# A nanobody against a Chryseobacterium RelE/ParE toxin

A phenylalanine with a glutamate as its immediate neighbor marks a helical site on this target, a type II toxin-antitoxin system RelE/ParE family toxin from Chryseobacterium. All structures and outcomes here were predicted by a model and remain unverified by experiment.

Target: MQERQAVVISEDVLDYLAELSYVLFKNGYFDYFENALNYVDDIYNDIFRYIYIAKRIKVHAKHRDFGDFYFVIKTNRRTAWHIYFIEKDKIYYITKILNNHLETARFLNM

Starting nanobody: DVQLVESGGGLVQPGGSLRLSCAASESIGRFFSMAWYRQGPGEQRELVAVILIIGTTYYADSVKGRFTISRDNAKNMVYLLMSNLRPEDTAVYYCNRAGRNPWGQGTQVTVSS

A model of the two together, with the target as the first chain:
Amino acid sequence: MQERQAVVISEDVLDYLAELSYVLFKNGYFDYFENALNYVDDIYNDIFRYIYIAKRIKVHAKHRDFGDFYFVIKTNRRTAWHIYFIEKDKIYYITKILNNHLETARFLNM
Amino acid sequence: DVQLVESGGGLVQPGGSLRLSCAASESIGRFFSMAWYRQGPGEQRELVAVILIIGTTYYADSVKGRFTISRDNAKNMVYLLMSNLRPEDTAVYYCNRAGRNPWGQGTQVTVSS
Repeated sequence: MQERQAVVISEDVLDYLAELSYVLFKNGYFDYFENALNYVDDIYNDIFRYIYIAKRIKVHAKHRDFGDFYFVIKTNRRTAWHIYFIEKDKIYYITKILNNHLETARFLNM
Repeated sequence: DVQLVESGGGLVQPGGSLRLSCAASESIGRFFSMAWYRQGPGEQRELVAVILIIGTTYYADSVKGRFTISRDNAKNMVYLLMSNLRPEDTAVYYCNRAGRNPWGQGTQVTVSS
């Protein structure tokens, strides 16, 4: 039986996720709004699942403002989300989210 | 899996109000965006209102300003407050996890003089 640390998602990441489903639908990435909703819900829930089991990767020195580590959530063959976090006082803080297409992440304004 | 039971439908006069309830079981997963749909006679099921995991809401144009979706996570409940009802709001109303199976039986709303 394993005690799990609390996970706190930053307000900036929550705001990004709140807009993401609408932006994905409006920009034509999904034909139906509910498909965009389900996509983002899966990312949200996967953060809480994967932070305990995924390979954590040290953030490159030039990007340390994103966080100390990140892990990856793959949503299809070509798209992976990088979930940045810090660990302090037995709490994981989710600090930034970007996908693996840097221009796409900049477009989504993270 | 999540089971969904809609209630609160009934017969109401035009201009009236009605509050629909949706009891959701908590069997697996963490959280879901929830939606209300409706299906009128001979029509396709249409999305009416959405509430995201973090509380942001979206509405179909036909119900904006008249309907309010809300949720109570402690009770596993989702609500749809409908006001200023019109005959064209007559439908079976379903709550659902944004289009995922399974669907409940729905609750009938009839707006008639």

Numbering runs sequentially along each chain, without an antibody scheme. Each round made swaps in the parent, the best binder up to that point.

## Phenylalanines 31 and 32 to leucine, arginine 100 to tyrosine

In silico, swapping phenylalanines 31 and 32 to leucine and arginine 100 to tyrosine lowered affinity. In CDR1, Leu32 settled against target Val40 and Tyr44, but position 31 lost its backbone hydrogen bond to target Asn45. In CDR3, Tyr100 replaced a salt bridge to target Asp42 with a hydrogen bond. Losing the charge may have hurt, though no swap was isolated.

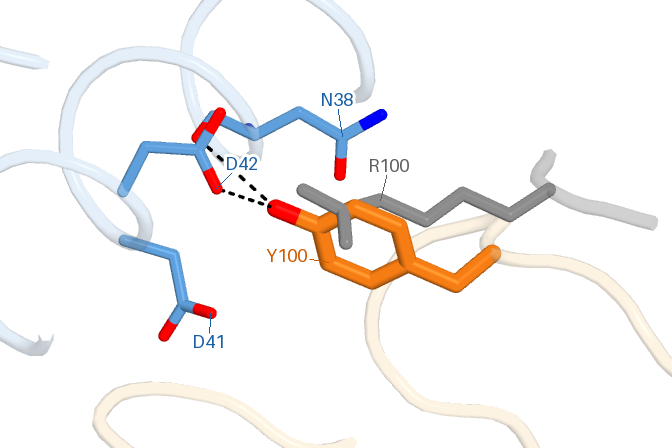
Arginine 100 to tyrosine beside target Asn38, Asp41 and Asp42, with the old side chain gray, the new one orange and target residues blue. Each close-up shows one of several predicted models, with close polar atoms joined by dashes; the text follows the consensus of the predictions, so the two can differ.

## Arginine 30 to lysine

Arginine 30 to lysine was probably a neutral change. The CDR1 arginine only grazed target Asn45 and Phe48, and lysine was similarly loose beside Tyr44 and Asn45, so little seemed at stake.

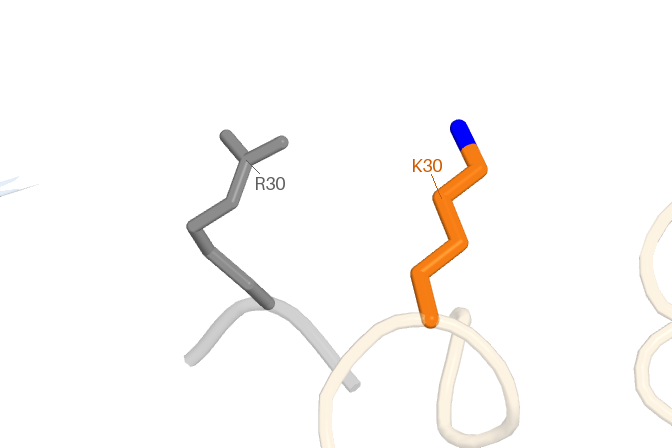
Arginine 30 to lysine, the old binder overlaid on the new pose, with no target residue near enough to draw.

## Valine 50 to methionine

With valine 50 to methionine, predicted binding went down sharply. The CDR2 valine had rested against target Leu37, and the variant could not be placed reliably. A longer side chain may have fitted poorly where a compact, branched one had sat.

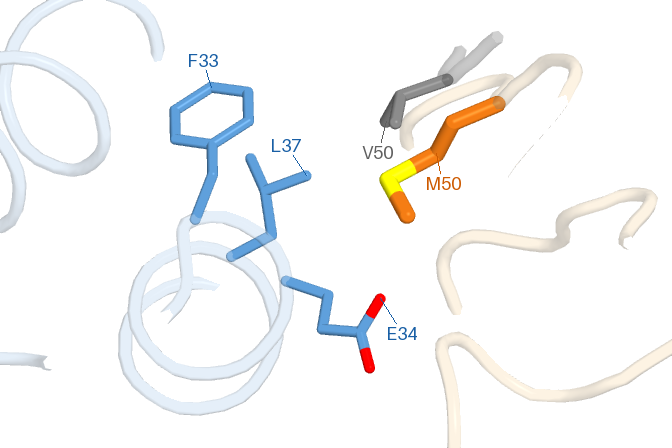
Valine 50 to methionine with target Phe33, Glu34 and Leu37.

## Isoleucine 53 to aspartate, isoleucine 54 to valine, arginine 100 to tyrosine

For the binder carrying isoleucine 53 to aspartate, isoleucine 54 to valine and arginine 100 to tyrosine, modelled association was strongly disfavored, with no trustworthy pose. In CDR2, Ile53 had lain against target Asp41 and Tyr44, and Ile54 against Leu14 and Ala18. Adding a negative charge and removing a positive one plausibly clashed with this acidic surface.

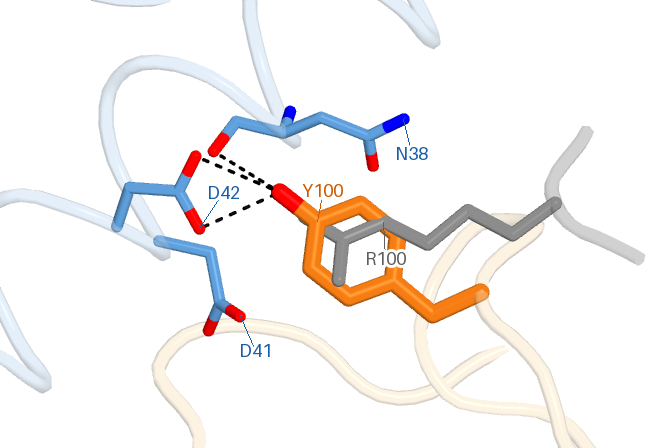
Arginine 100 to tyrosine with target Asn38, Asp41 and Asp42.

## Threonine 56 to tyrosine

When the binder took on threonine 56 to tyrosine, predicted engagement was preserved. The CDR2 threonine had skimmed target Ala18, whereas tyrosine leaned on it and hydrogen-bonded to Asp15. These added contacts brought no clear benefit, and the parent stayed.

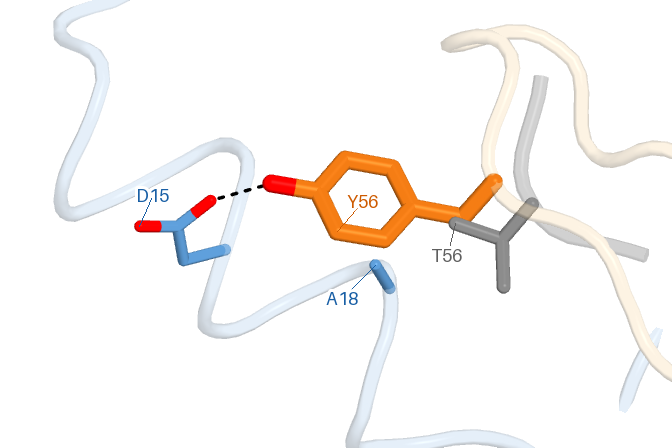
Threonine 56 to tyrosine with target Asp15 and Ala18.

## Arginine 30 to leucine

In silico, arginine 30 to leucine left affinity about the same. Leucine made no lasting contact, but arginine had only brushed the target, so its charge appeared dispensable.

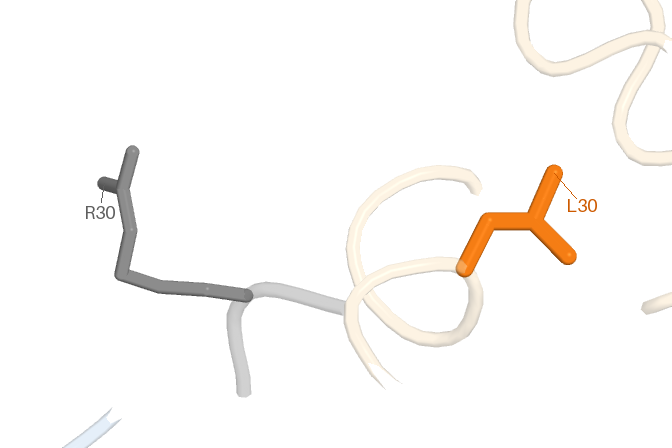
Arginine 30 to leucine, the old binder overlaid on the new pose, with no target residue near enough to draw.

## Alanine 98 to glycine

Alanine 98 to glycine gave what was probably a better binder, and it became the parent. This CDR3 position gave up contact with target Leu37 but kept its backbone hydrogen bond to Asn38.

CDR1 contacts shifted too. The backbones of binder Gly29 and Arg30 bonded to target Tyr44 and Asn45, and binder Phe32 reached target Leu17, while binder Phe31 and Ser33 lost their hydrogen bonds. Removing a methyl group may have let the loops seat differently.

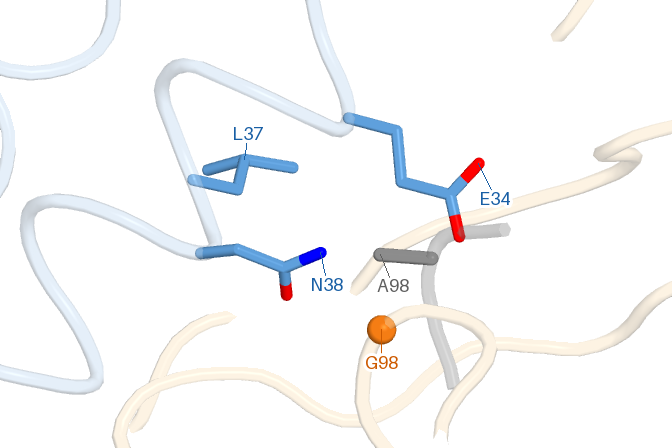
Alanine 98 to glycine with target Glu34, Leu37 and Asn38.

## Arginine 97 to tyrosine

With arginine 97 to tyrosine, computed binding fell steeply. The CDR3 arginine had formed a salt bridge with target Asp41 and a hydrogen bond with Asn45. Tyrosine held neither, and the new CDR1 backbone bonds disappeared as well. A long, positive side chain seemed to suit this acidic stretch far better than a neutral ring.

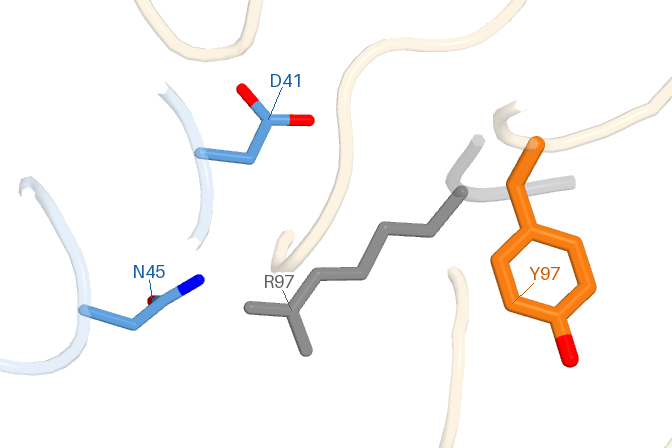
Arginine 97 to tyrosine with target Asp41 and Asn45.

## Glycine 99 to serine

For the binder carrying glycine 99 to serine, predicted association was favored over the parent, which it replaced. The CDR3 glycine had bonded to target Glu34 through its backbone. Serine lay against Glu34 and made a backbone bond to Asn38, while binder Gly98 and Tyr37 lost their bonds to Asn38 and Glu34, respectively. A small polar side chain plausibly suited this polar pair.

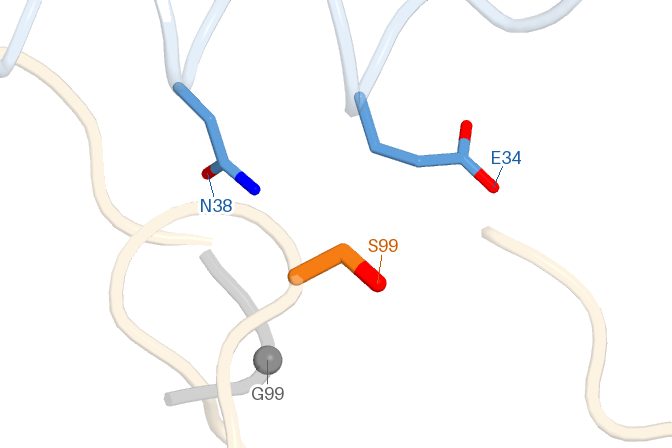
Glycine 99 to serine with target Glu34 and Asn38.

## Phenylalanine 32 to leucine, leucine 52 to phenylalanine, isoleucine 53 to valine

When the binder took on phenylalanine 32 to leucine, leucine 52 to phenylalanine and isoleucine 53 to valine, modelled engagement was enhanced, and all three were carried forward. In CDR2, Leu52 had touched target Ala18, whereas Phe52 spanned Ala18, Ser21, Phe33 and Leu37. Position 53 moved from target Tyr44 to Leu14.

Binder Leu32 kept target Leu17, Val40 and Tyr44 but released Ala18 and Asp41, and binder Arg97 lost its salt bridge. Fuller nonpolar packing may have outweighed those losses, but the credit belonged to the set.

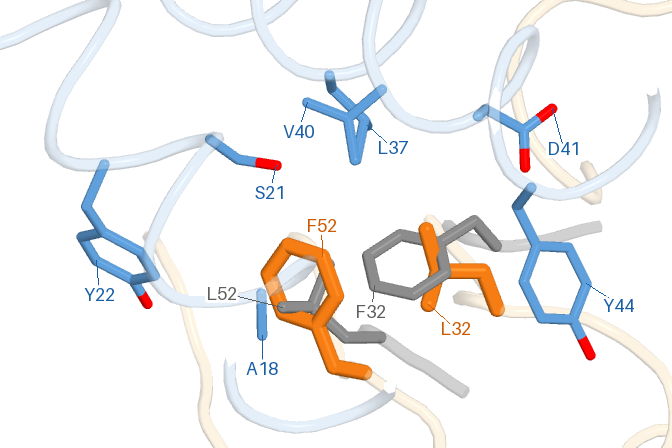
Phenylalanine 32 to leucine and leucine 52 to phenylalanine with target Ala18, Ser21, Leu37, Val40 and Tyr44.

## Tyrosine 58 to tryptophan

In silico, tyrosine 58 to tryptophan made little difference to affinity. Both CDR2 rings met target Phe33, with tryptophan trading Phe25 for Tyr22. One aromatic contact apparently stood in for another, and tyrosine stayed.

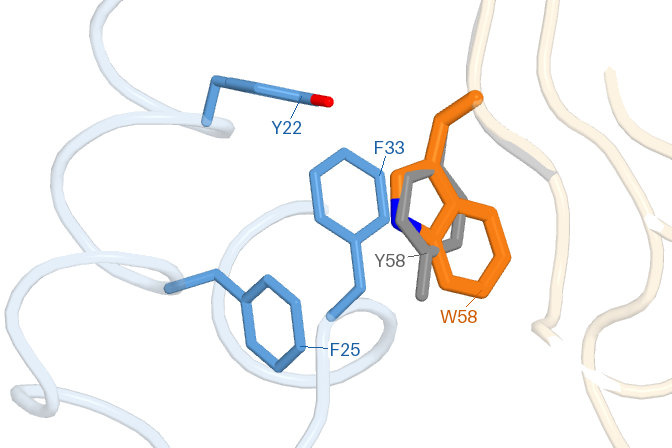
Tyrosine 58 to tryptophan with target Tyr22, Phe25 and Phe33.

## Arginine 30 to tyrosine

Arginine 30 to tyrosine was probably neutral. Position 30 now held target Tyr44 through a backbone hydrogen bond, which tyrosine supplied just as arginine had.

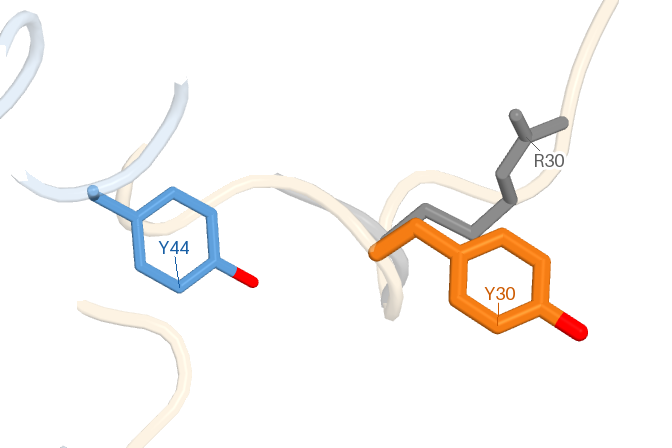
Arginine 30 to tyrosine with target Tyr44.

## Arginine 30 to asparagine

With arginine 30 to asparagine, predicted binding stayed put. The backbone bond to target Tyr44 survived again, although binder Ser99 lost a hydrogen bond to target Asn38. The parent kept arginine.

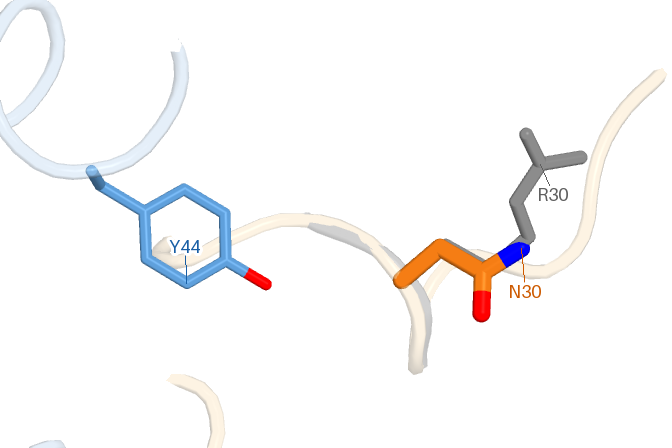
Arginine 30 to asparagine with target Tyr44.

## Arginine 30 to leucine, phenylalanine 52 and tyrosine 58 to valine

For the binder carrying arginine 30 to leucine with phenylalanine 52 and tyrosine 58 to valine, computed association was heavily disfavored. Val52 retained only target Ala18, Val58 lost Phe25, and Leu30 lacked the backbone bond to Tyr44. Since leucine 30 had been tolerated in an earlier parent, stripping the rings from the nonpolar patch was the likelier cause.

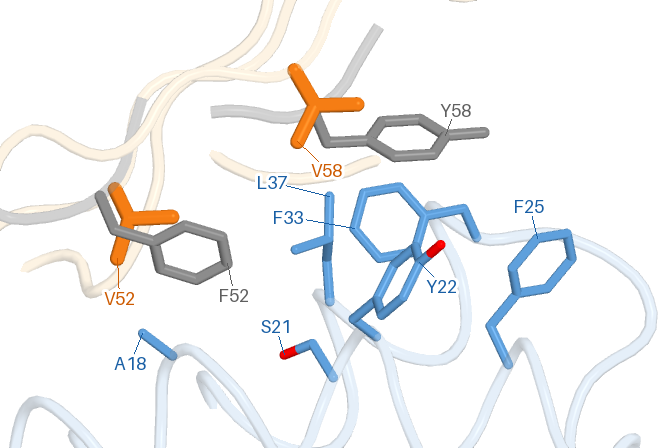
Phenylalanine 52 and tyrosine 58 to valine with target Ala18, Ser21, Phe25, Phe33 and Leu37.

## Valine 53 to tyrosine

When the binder took on valine 53 to tyrosine, predicted engagement was impaired. Both side chains rested against target Leu14, so the contacts did not explain the decline.

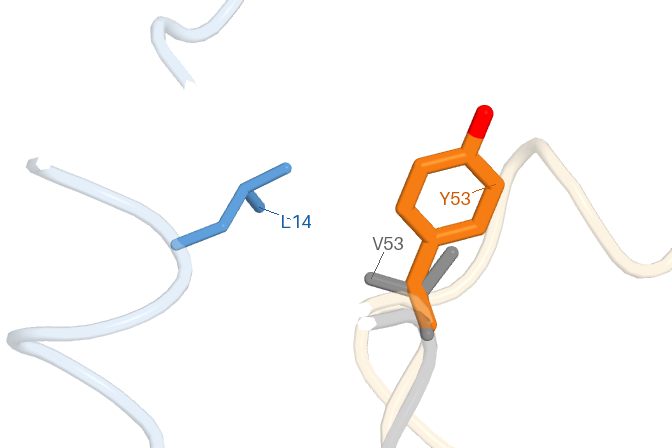
Valine 53 to tyrosine with target Leu14.

## Phenylalanine 31 to tyrosine, leucine 32 to tryptophan, arginine 100 to phenylalanine

In silico, phenylalanine 31 to tyrosine, leucine 32 to tryptophan and arginine 100 to phenylalanine greatly lowered affinity and left the pose uncertain. Phe31 had been marginal, but Leu32 had nestled among target Leu17, Val40 and Tyr44, and Arg100 had made salt bridges to target Asp41 and Asp42. Crowding at position 32, the lost charge, or both could have been responsible.

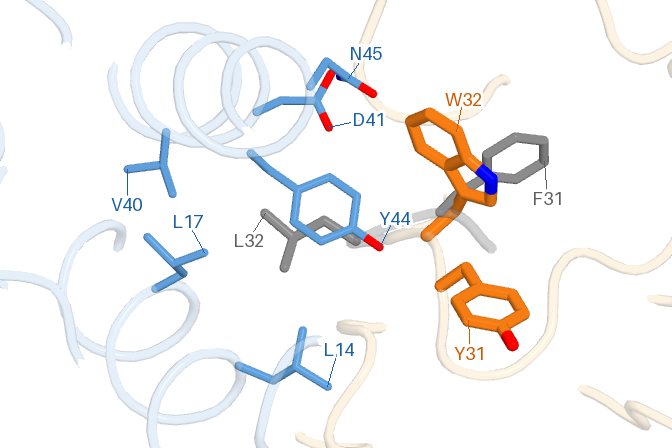
Leucine 32 to tryptophan and phenylalanine 31 to tyrosine, overlaid on the earlier pose, with target Leu17, Val40, Tyr44 and Asn45.

## Valine 50 to methionine in the later parent

Valine 50 to methionine gave what was probably a much worse binder. Methionine kept valine's contacts with target Phe33 and Leu37, but binder framework Leu47 lost target Phe33 and Glu34, and CDR1 contacts rearranged. The extra length may have disturbed the surrounding fit.

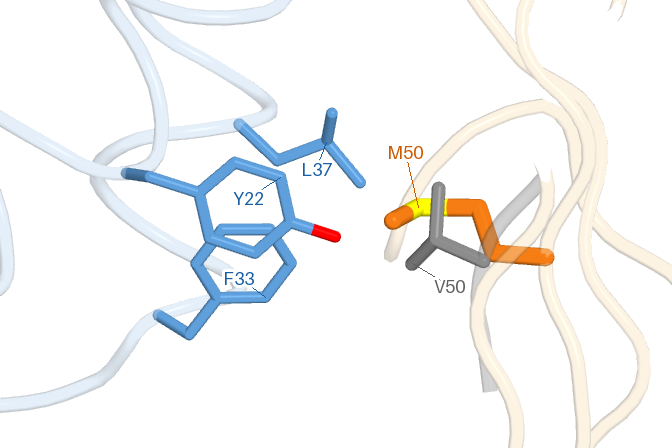
Valine 50 to methionine with target Tyr22, Phe33 and Leu37.

## What the predictions favor

The best design combined alanine 98 to glycine, glycine 99 to serine, phenylalanine 32 to leucine, leucine 52 to phenylalanine and isoleucine 53 to valine. It was predicted to bind far better than the start, with a confidently modelled interface.

Final nanobody: DVQLVESGGGLVQPGGSLRLSCAASESIGRFLSMAWYRQGPGEQRELVAVIFVIGTTYYADSVKGRFTISRDNAKNMVYLLMSNLRPEDTAVYYCNRGSRNPWGQGTQVTVSS

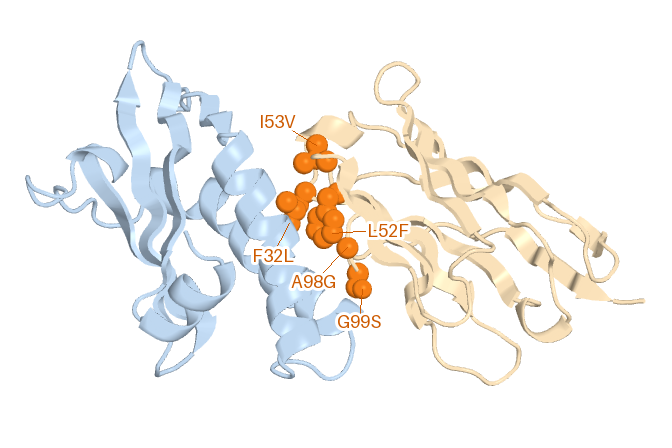
The final complex, with the target pale blue, the binder pale orange and side chains that differ from the start as orange spheres.

On the target's nonpolar patch of Ala18, Phe25, Phe33 and Leu37, the predictions favored aromatic rings at binder positions 52 and 58 beside a compact Val50, supported by framework Leu47. Modest aliphatic side chains covered the rest, with binder Leu32 against target Leu17, Val40 and Tyr44, and binder Val53 and Ile54 against target Leu14.

On the polar side, they favored glycine at binder position 98, Ser99 hydrogen-bonding to target Glu34 and Asn38, and Arg100 pairing with target Asp41 and Asp42. Arginine was also preferred to tyrosine at 97, although its salt bridge did not persist. Binder position 30 contributed its backbone and tolerated varied side chains.

The predictions argued against methionine at binder position 50 and tyrosine at 53 or 97. From combined swaps only, they also cautioned against shrinking the rings at 52 and 58, tryptophan at 32, aspartate at 53, and removing the positive charge at 100.